# Editing a minibinder against a BrnT family toxin

The target is a BrnT family toxin from Eggerthellaceae, or possibly one domain of it.

Target sequence: MEFEYDPNKSASNLEKHGIDFEQAQELWKGKDVTIPLRGDHEEQRYAVLGTIDGKHWTAVITFRDARIRIISVRRSRVKEASYYDAKED

Starting minibinder: MSDEERLAELKRKLKKAEKRAKRLRSEYIRAKAKAKSKEDKKRVKRLARRATKALMNRYRVWQEVRALERKIARSQ

Modelled complex:
Amino acid sequence: MEFEYDPNKSASNLEKHGIDFEQAQELWKGKDVTIPLRGDHEEQRYAVLGTIDGKHWTAVITFRDARIRIISVRRSRVKEASYYDAKED
Amino acid sequence: MSDEERLAELKRKLKKAEKRAKRLRSEYIRAKAKAKSKEDKKRVKRLARRATKALMNRYRVWQEVRALERKIARSQ
Repeated sequence: MEFEYDPNKSASNLEKHGIDFEQAQELWKGKDVTIPLRGDHEEQRYAVLGTIDGKHWTAVITFRDARIRIISVRRSRVKEASYYDAKED
Repeated sequence: MSDEERLAELKRKLKKAEKRAKRLRSEYIRAKAKAKSKEDKKRVKRLARRATKALMNRYRVWQEVRALERKIARSQ
């Protein structure tokens, strides 16, 4: 799978959340859980829940031009981490 | 069916999904580059939706392959 992203958004995400979008790609190396997000965006967005070094992360993505576009990445909320942990791998 | 047999079937399904996603992306790109009329632009929009759906299907099948590979690894 190939990824894409806005480099400015990646740099901003590192400053705000402690992870850039290159590091965030590690999220897809293990178990991940994908949830469609509600919204009025022109492109369907998804939350991808996963872990990196034992920490829970939530990526917001869309599919664009045959690539996974990473929009934002943050630490998972308590409910998201619980939902992720409850899902069988 | 054994997990190994199921994995082989999923990998074949993944190959088919990859081929379809590449084909539809190529059709979309070519149509977009040549689009001039209002009718051309409507066709491009339909192709974009089909290409996106094919990519989503490829992603779902890829996740199934990865999940089954992890399951097999845990049992060894």

The target's site has a hydrophobic patch made of Met1, helical Trp28, and strand residues Phe63 and Ile68. Its acidic loop residues Asp32, Asp65 and Asp89 also meet the 76-residue binder, which faces the site mainly with helix 2.

None of these binders has been made or tested; all structures and binding effects are predictions. Each variant is built from and compared with the parent, the best design so far. Edited positions always belong to the binder.

## Y28H + A67E

Tyr28 in helix 1 grazes target Asp65, and Ala67 in helix 2 grazes target Asp89. Is this variant likely to gain or lose affinity?

It is predicted to lose some. No reliable pose emerges, though a glutamate near target Asp89 could be repelled.

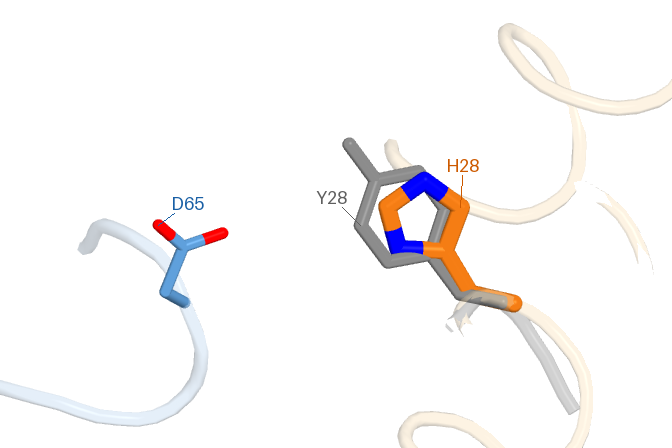
Y28H near target Asp65, with the old side chain gray, the new one orange and target residues blue. Each close-up shows one of several predicted models, with close polar atoms joined by dashes; the description keeps to bonds found in a majority of the models.

## R58A + R66K

In helix 2, Arg58 rests against target Met1, while Arg66 only brushes target Lys29. What would you anticipate for binding?

A large predicted improvement, and this variant becomes the parent. Lys66 hydrogen-bonds to the backbone of target Trp28 and forms a salt bridge with target Asp32. Ala58 hardly reaches target Met1, which binder Leu55 now contacts. Lysine's compact charged tip may fit this polar spot better, but either edit could contribute.

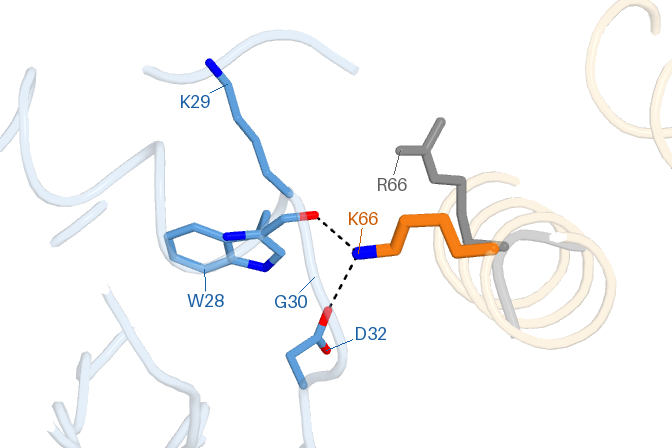
R66K beside target Trp28, Lys29, Gly30 and Asp32.

## W62M + K66R

Trp62 in helix 2 covers target Met1 and Trp28, and Lys66 links target Trp28 and Asp32. Would this variant bind any differently from the parent?

Yes, far more weakly in the prediction. Met62 loses target Trp28, and Arg66 keeps the backbone bond without the salt bridge. Both losses plausibly outweigh contacts gained elsewhere.

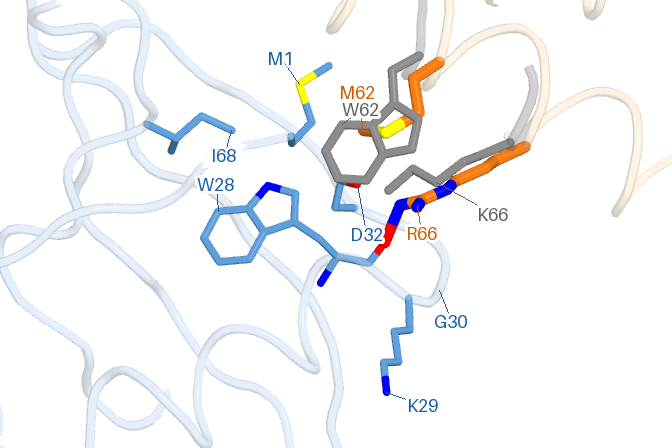
W62M + K66R with target Met1, Trp28 and Asp32.

## R25F + Y59N

Arg25 in helix 1 meets target Asp65 and Ala66. Tyr59 in helix 2 sits in the hydrophobic patch and hydrogen-bonds to target Trp28 and Thr34. Weaker or stronger?

Much weaker, as modelled, with no dependable pose. Asparagine is probably too small and polar for the patch, and phenylalanine cannot replace arginine's hydrogen bond to the target backbone.

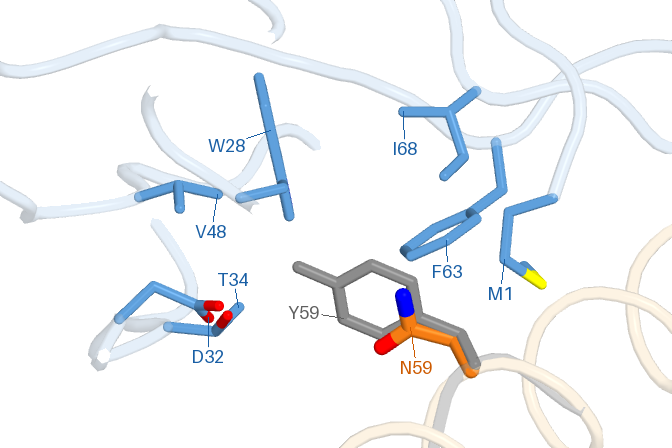
Y59N among target Trp28, Thr34 and Phe63.

## Y59L + R70Y

Tyr59 occupies the patch. Further along helix 2, Arg70 bonds to target Gly30's backbone and pairs with target Asp89. Should affinity rise or fall?

It is predicted to fall sharply. The binder cannot be placed with confidence; leucine lacks the ring and hydroxyl, and Tyr70 lacks the charge, so both may contribute.

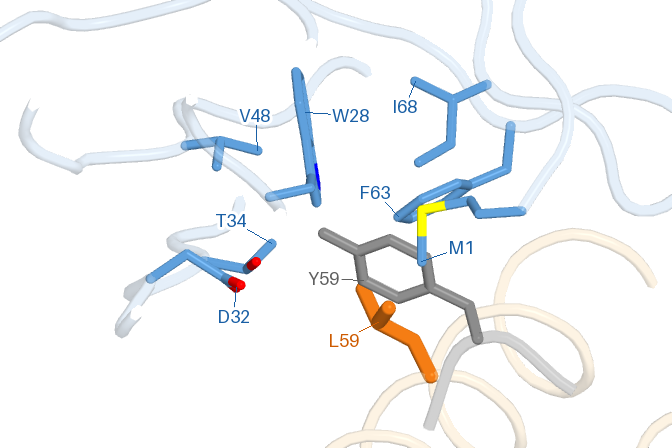
Y59L facing target Trp28, Phe63 and Ile68.

## M56L + K66I

Met56 in helix 2 leans on target Phe63, and Lys66 pairs with target Asp32. What outcome would you expect?

A steep decline in computed binding. Leu56 still meets target Phe63, but Ile66 merely skims target Trp28 and Gly30. Losing lysine's polar bonds is the likelier cause.

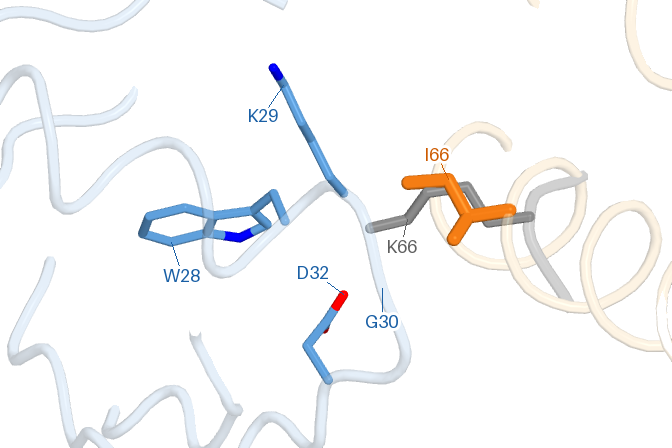
K66I near target Trp28, Gly30 and Asp32.

## Y59F + A67R

Tyr59 bonds to target Trp28 and Thr34, while Ala67 just reaches target Asp89. Would these edits alter binding?

Yes, it is predicted to be far weaker, and the pose is uncertain. Phenylalanine lacks only the hydroxyl, suggesting those hydrogen bonds matter, although bulky Arg67 could also interfere.

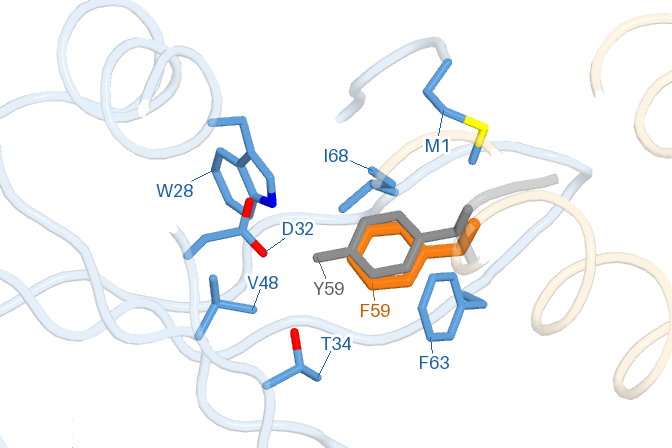
Y59F beside target Trp28, Asp32 and Thr34.

## L55I + K66Y

Leu55 in helix 2 nestles against target Met1, Phe63, Ala66 and Arg67; Lys66 holds target Asp32. Stronger or weaker than the parent?

Far weaker, by prediction, with no settled pose. Tyrosine cannot supply the salt bridge, and isoleucine's branch near the backbone may fit poorly.

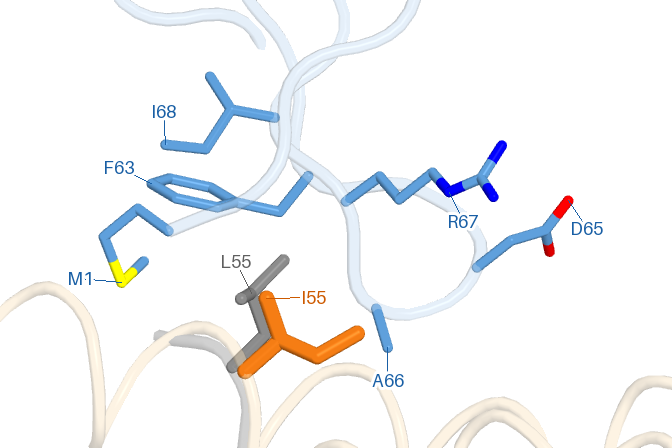
L55I among target Phe63, Ala66 and Arg67.

## A58Y + Y59Q

Ala58 lightly touches target Met1, and neighbouring Tyr59 spans the patch. Is a gain or a loss of affinity likelier?

A large loss is predicted. Without a trustworthy pose, one inference is that glutamine cannot replace the ring, and a tyrosine one position earlier points the wrong way to compensate.

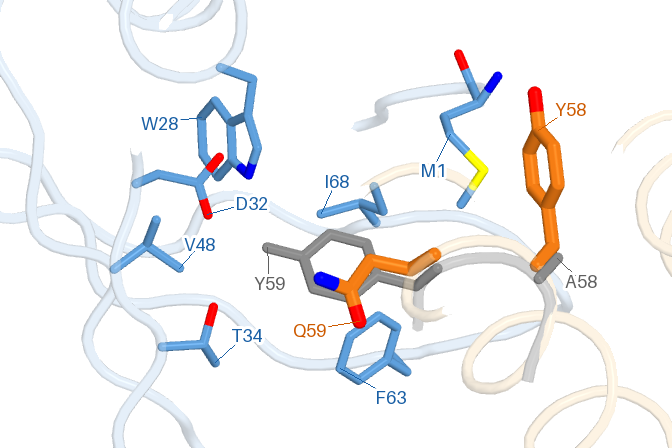
A58Y + Y59Q with target Met1, Trp28 and Phe63.

## K11E + A67K

Lys11 in helix 1 has no lasting target contact, and Ala67 brushes target Asp89. What do you anticipate?

A predicted decline. Glu11 stays off the target, Lys67 bonds to target Asp89's backbone, and the binder shifts, rearranging helix 1's contacts. These changes do not clearly explain the loss.

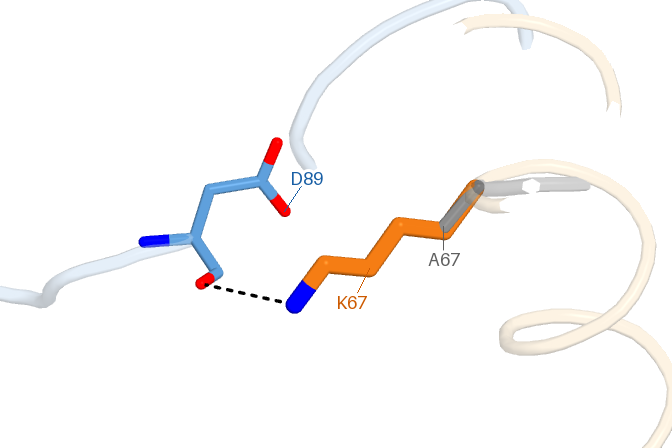
A67K next to target Asp89.

## Y59L + W62V

Tyr59 and Trp62 both lie against target Met1 and Trp28. Would aliphatic side chains bind any differently?

Yes, much more weakly, as computed. No convincing pose appears, perhaps because the smaller side chains leave much of the patch uncovered.

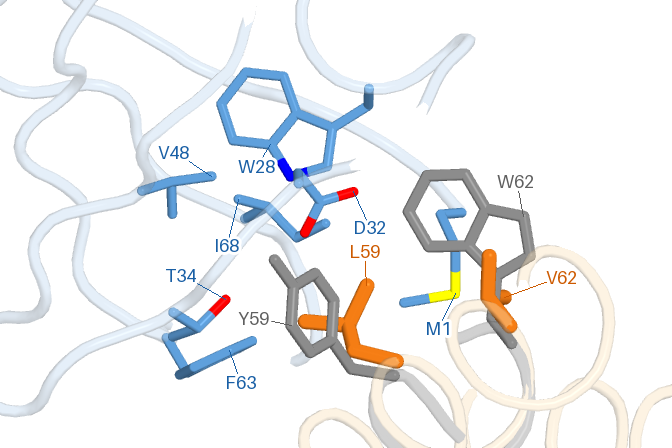
Y59L + W62V facing target Met1, Trp28 and Ile68.

## L55E + R70D

Leu55 contacts target Phe63, and Arg70 pairs with target Asp89. Weaker or stronger with acids here?

Predicted binding is far weaker, and the pose is unresolved. Glu55 would probably bury a charge, while Asp70 could repel target Asp89.

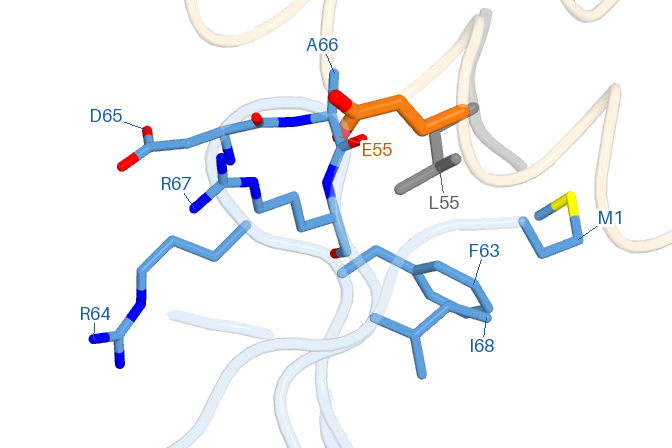
L55E near target Phe63, Ala66 and Arg67.

## A51K + L55I

Ala51 in helix 2 skims target Ala66, which Leu55 contacts more fully. Does affinity stand to gain or lose?

To lose heavily, the prediction says, with no reliable placement. Both variants containing Ile55 fare badly, which casts suspicion on its shape, though Lys51 might crowd the loop.

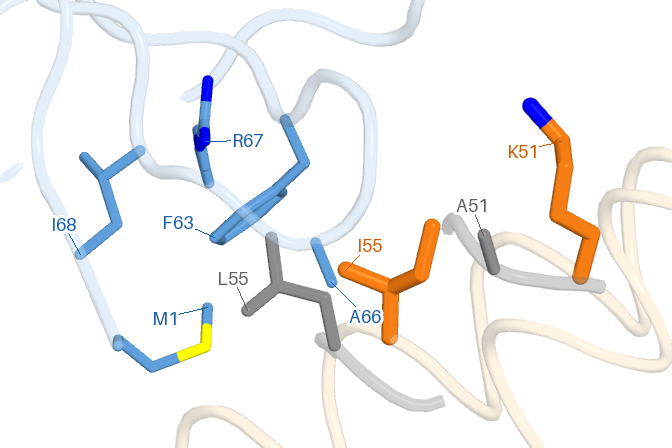
A51K + L55I beside target Phe63, Ala66 and Arg67.

## L55A + Y59F

Leu55 and Tyr59 share target Met1 and Phe63. What would trimming both do?

It brings a large predicted decline and leaves the pose in doubt. Reduced hydrophobic contact, the missing hydroxyl, or both could be responsible.

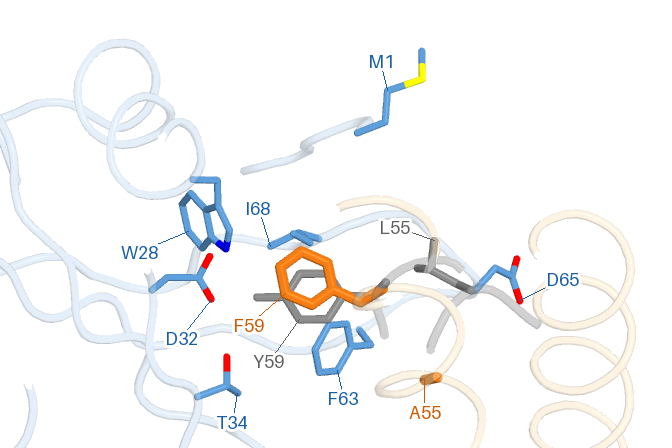
L55A + Y59F with target Met1, Trp28 and Phe63.

## Y59L + Q63H

Tyr59 fills the patch, and Gln63, a turn along, hydrogen-bonds to target Asp32. Would binding differ from the parent's?

Yes, it is modelled as far weaker, without a credible pose. Together the edits may dismantle the hydrogen bonds at the patch's edge.

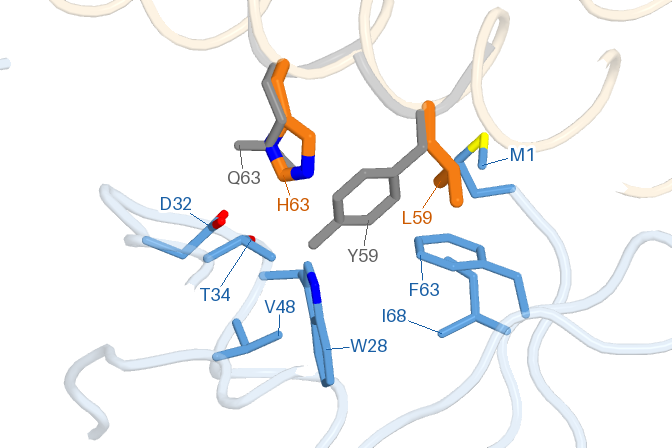
Y59L + Q63H near target Trp28, Asp32 and Thr34.

## M56Y + R74Y

Met56 touches target Phe63, and Arg74, late in helix 2, forms a salt bridge with target Asp89. Weaker or stronger?

Weaker, as predicted. Tyr56 reaches target Thr34, Tyr46 and Phe63, but the binder moves and Tyr74 finds no steady partner. The extra packing apparently fails to offset the shift or the lost bridge.

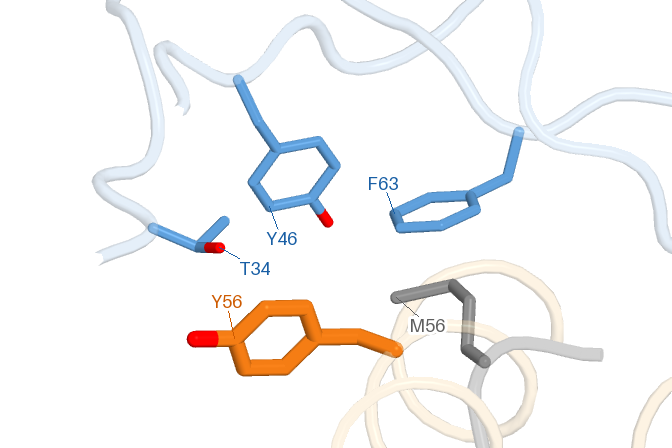
M56Y among target Thr34, Tyr46 and Phe63.

## E9R + M56P

Glu9 in helix 1 makes no stable target contact, while Met56 rests on target Phe63. Is affinity likely to rise or fall?

It is predicted to rise, and this variant becomes the parent. Pro56 retains target Phe63, and Arg9 stays unengaged. Binder Glu18 now meets target Met1, while binder Lys22 and Arg25 form salt bridges with target Glu2 and Asp65, respectively. Proline often bends helices and might reposition helix 1, but neither edit is tested alone.

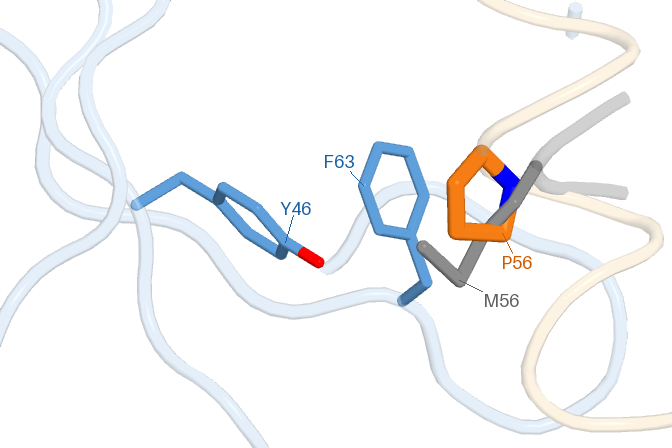
M56P beside target Tyr46 and Phe63.

## I29V + L55M

Ile29 in helix 1 has no regular target partner; Leu55 contacts target Met1, Phe63, Ala66 and Arg67. What would you expect?

A predicted improvement, making this the parent. Val29 remains off the interface, and Met55 keeps those partners except Met1. Its flexible, unbranched chain may settle more comfortably, though the contacts alone do not explain the gain.

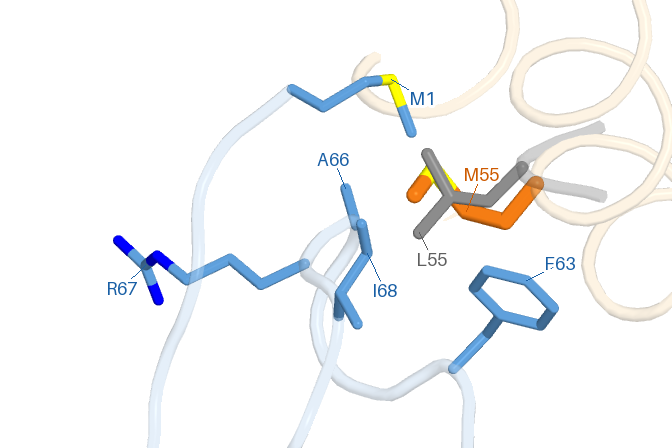
L55M with target Met1, Phe63, Ala66 and Arg67.

## K19R + K66F

Lys19 in helix 1 lacks a steady target contact. Lys66 bonds to the target backbone at Trp28 and Gly30 and pairs with target Asp32. Would binding change?

Yes, it is predicted to weaken greatly, with no clear pose. Phenylalanine can make none of Lys66's polar bonds, the likelier explanation.

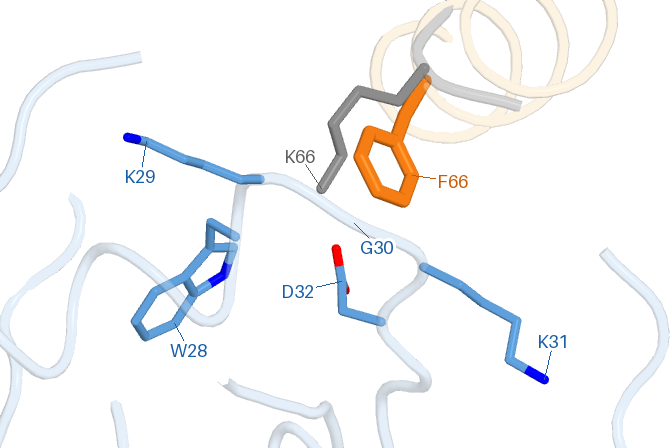
K66F near target Trp28, Gly30 and Asp32.

## What the target wants

The best design carries E9R + I29V + L55M + M56P + R58A + R66K. It has a confidently modelled interface and is predicted to bind far better than the start.

Final sequence: MSDEERLARLKRKLKKAEKRAKRLRSEYVRAKAKAKSKEDKKRVKRLARRATKAMPNAYRVWQEVKALERKIARSQ

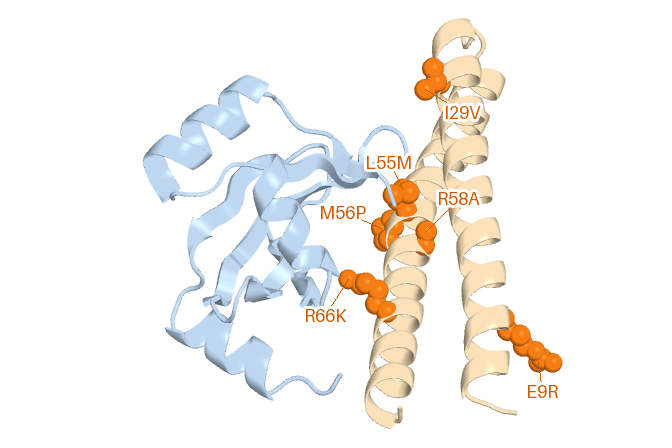
The final complex, with the target pale blue, the binder pale orange and side chains that differ from the start as orange spheres.

Because the edits come in pairs, lessons about single positions are inferences. The predictions favor an aromatic center, with binder Tyr59 and Trp62 covering target Met1, Trp28 and Ile68, and the tyrosine also making hydrogen bonds. Beside target Phe63, they favor methionine or leucine at binder position 55 and accommodate proline at 56.

Around that center, they favor polar partners for the target's acids: binder Lys66 and Gln63 for Asp32, binder Arg25 for Asp65, and binder Arg70 and Arg74 for Asp89. Alanine suffices at binder positions 58 and 67.

In the binder, the predictions argue against replacing Tyr59, even with phenylalanine, shrinking Trp62, or exchanging Lys66, even for arginine. They also disfavor isoleucine, alanine or glutamate at 55, charged side chains at 67, and removing the positive charges that face target Asp89.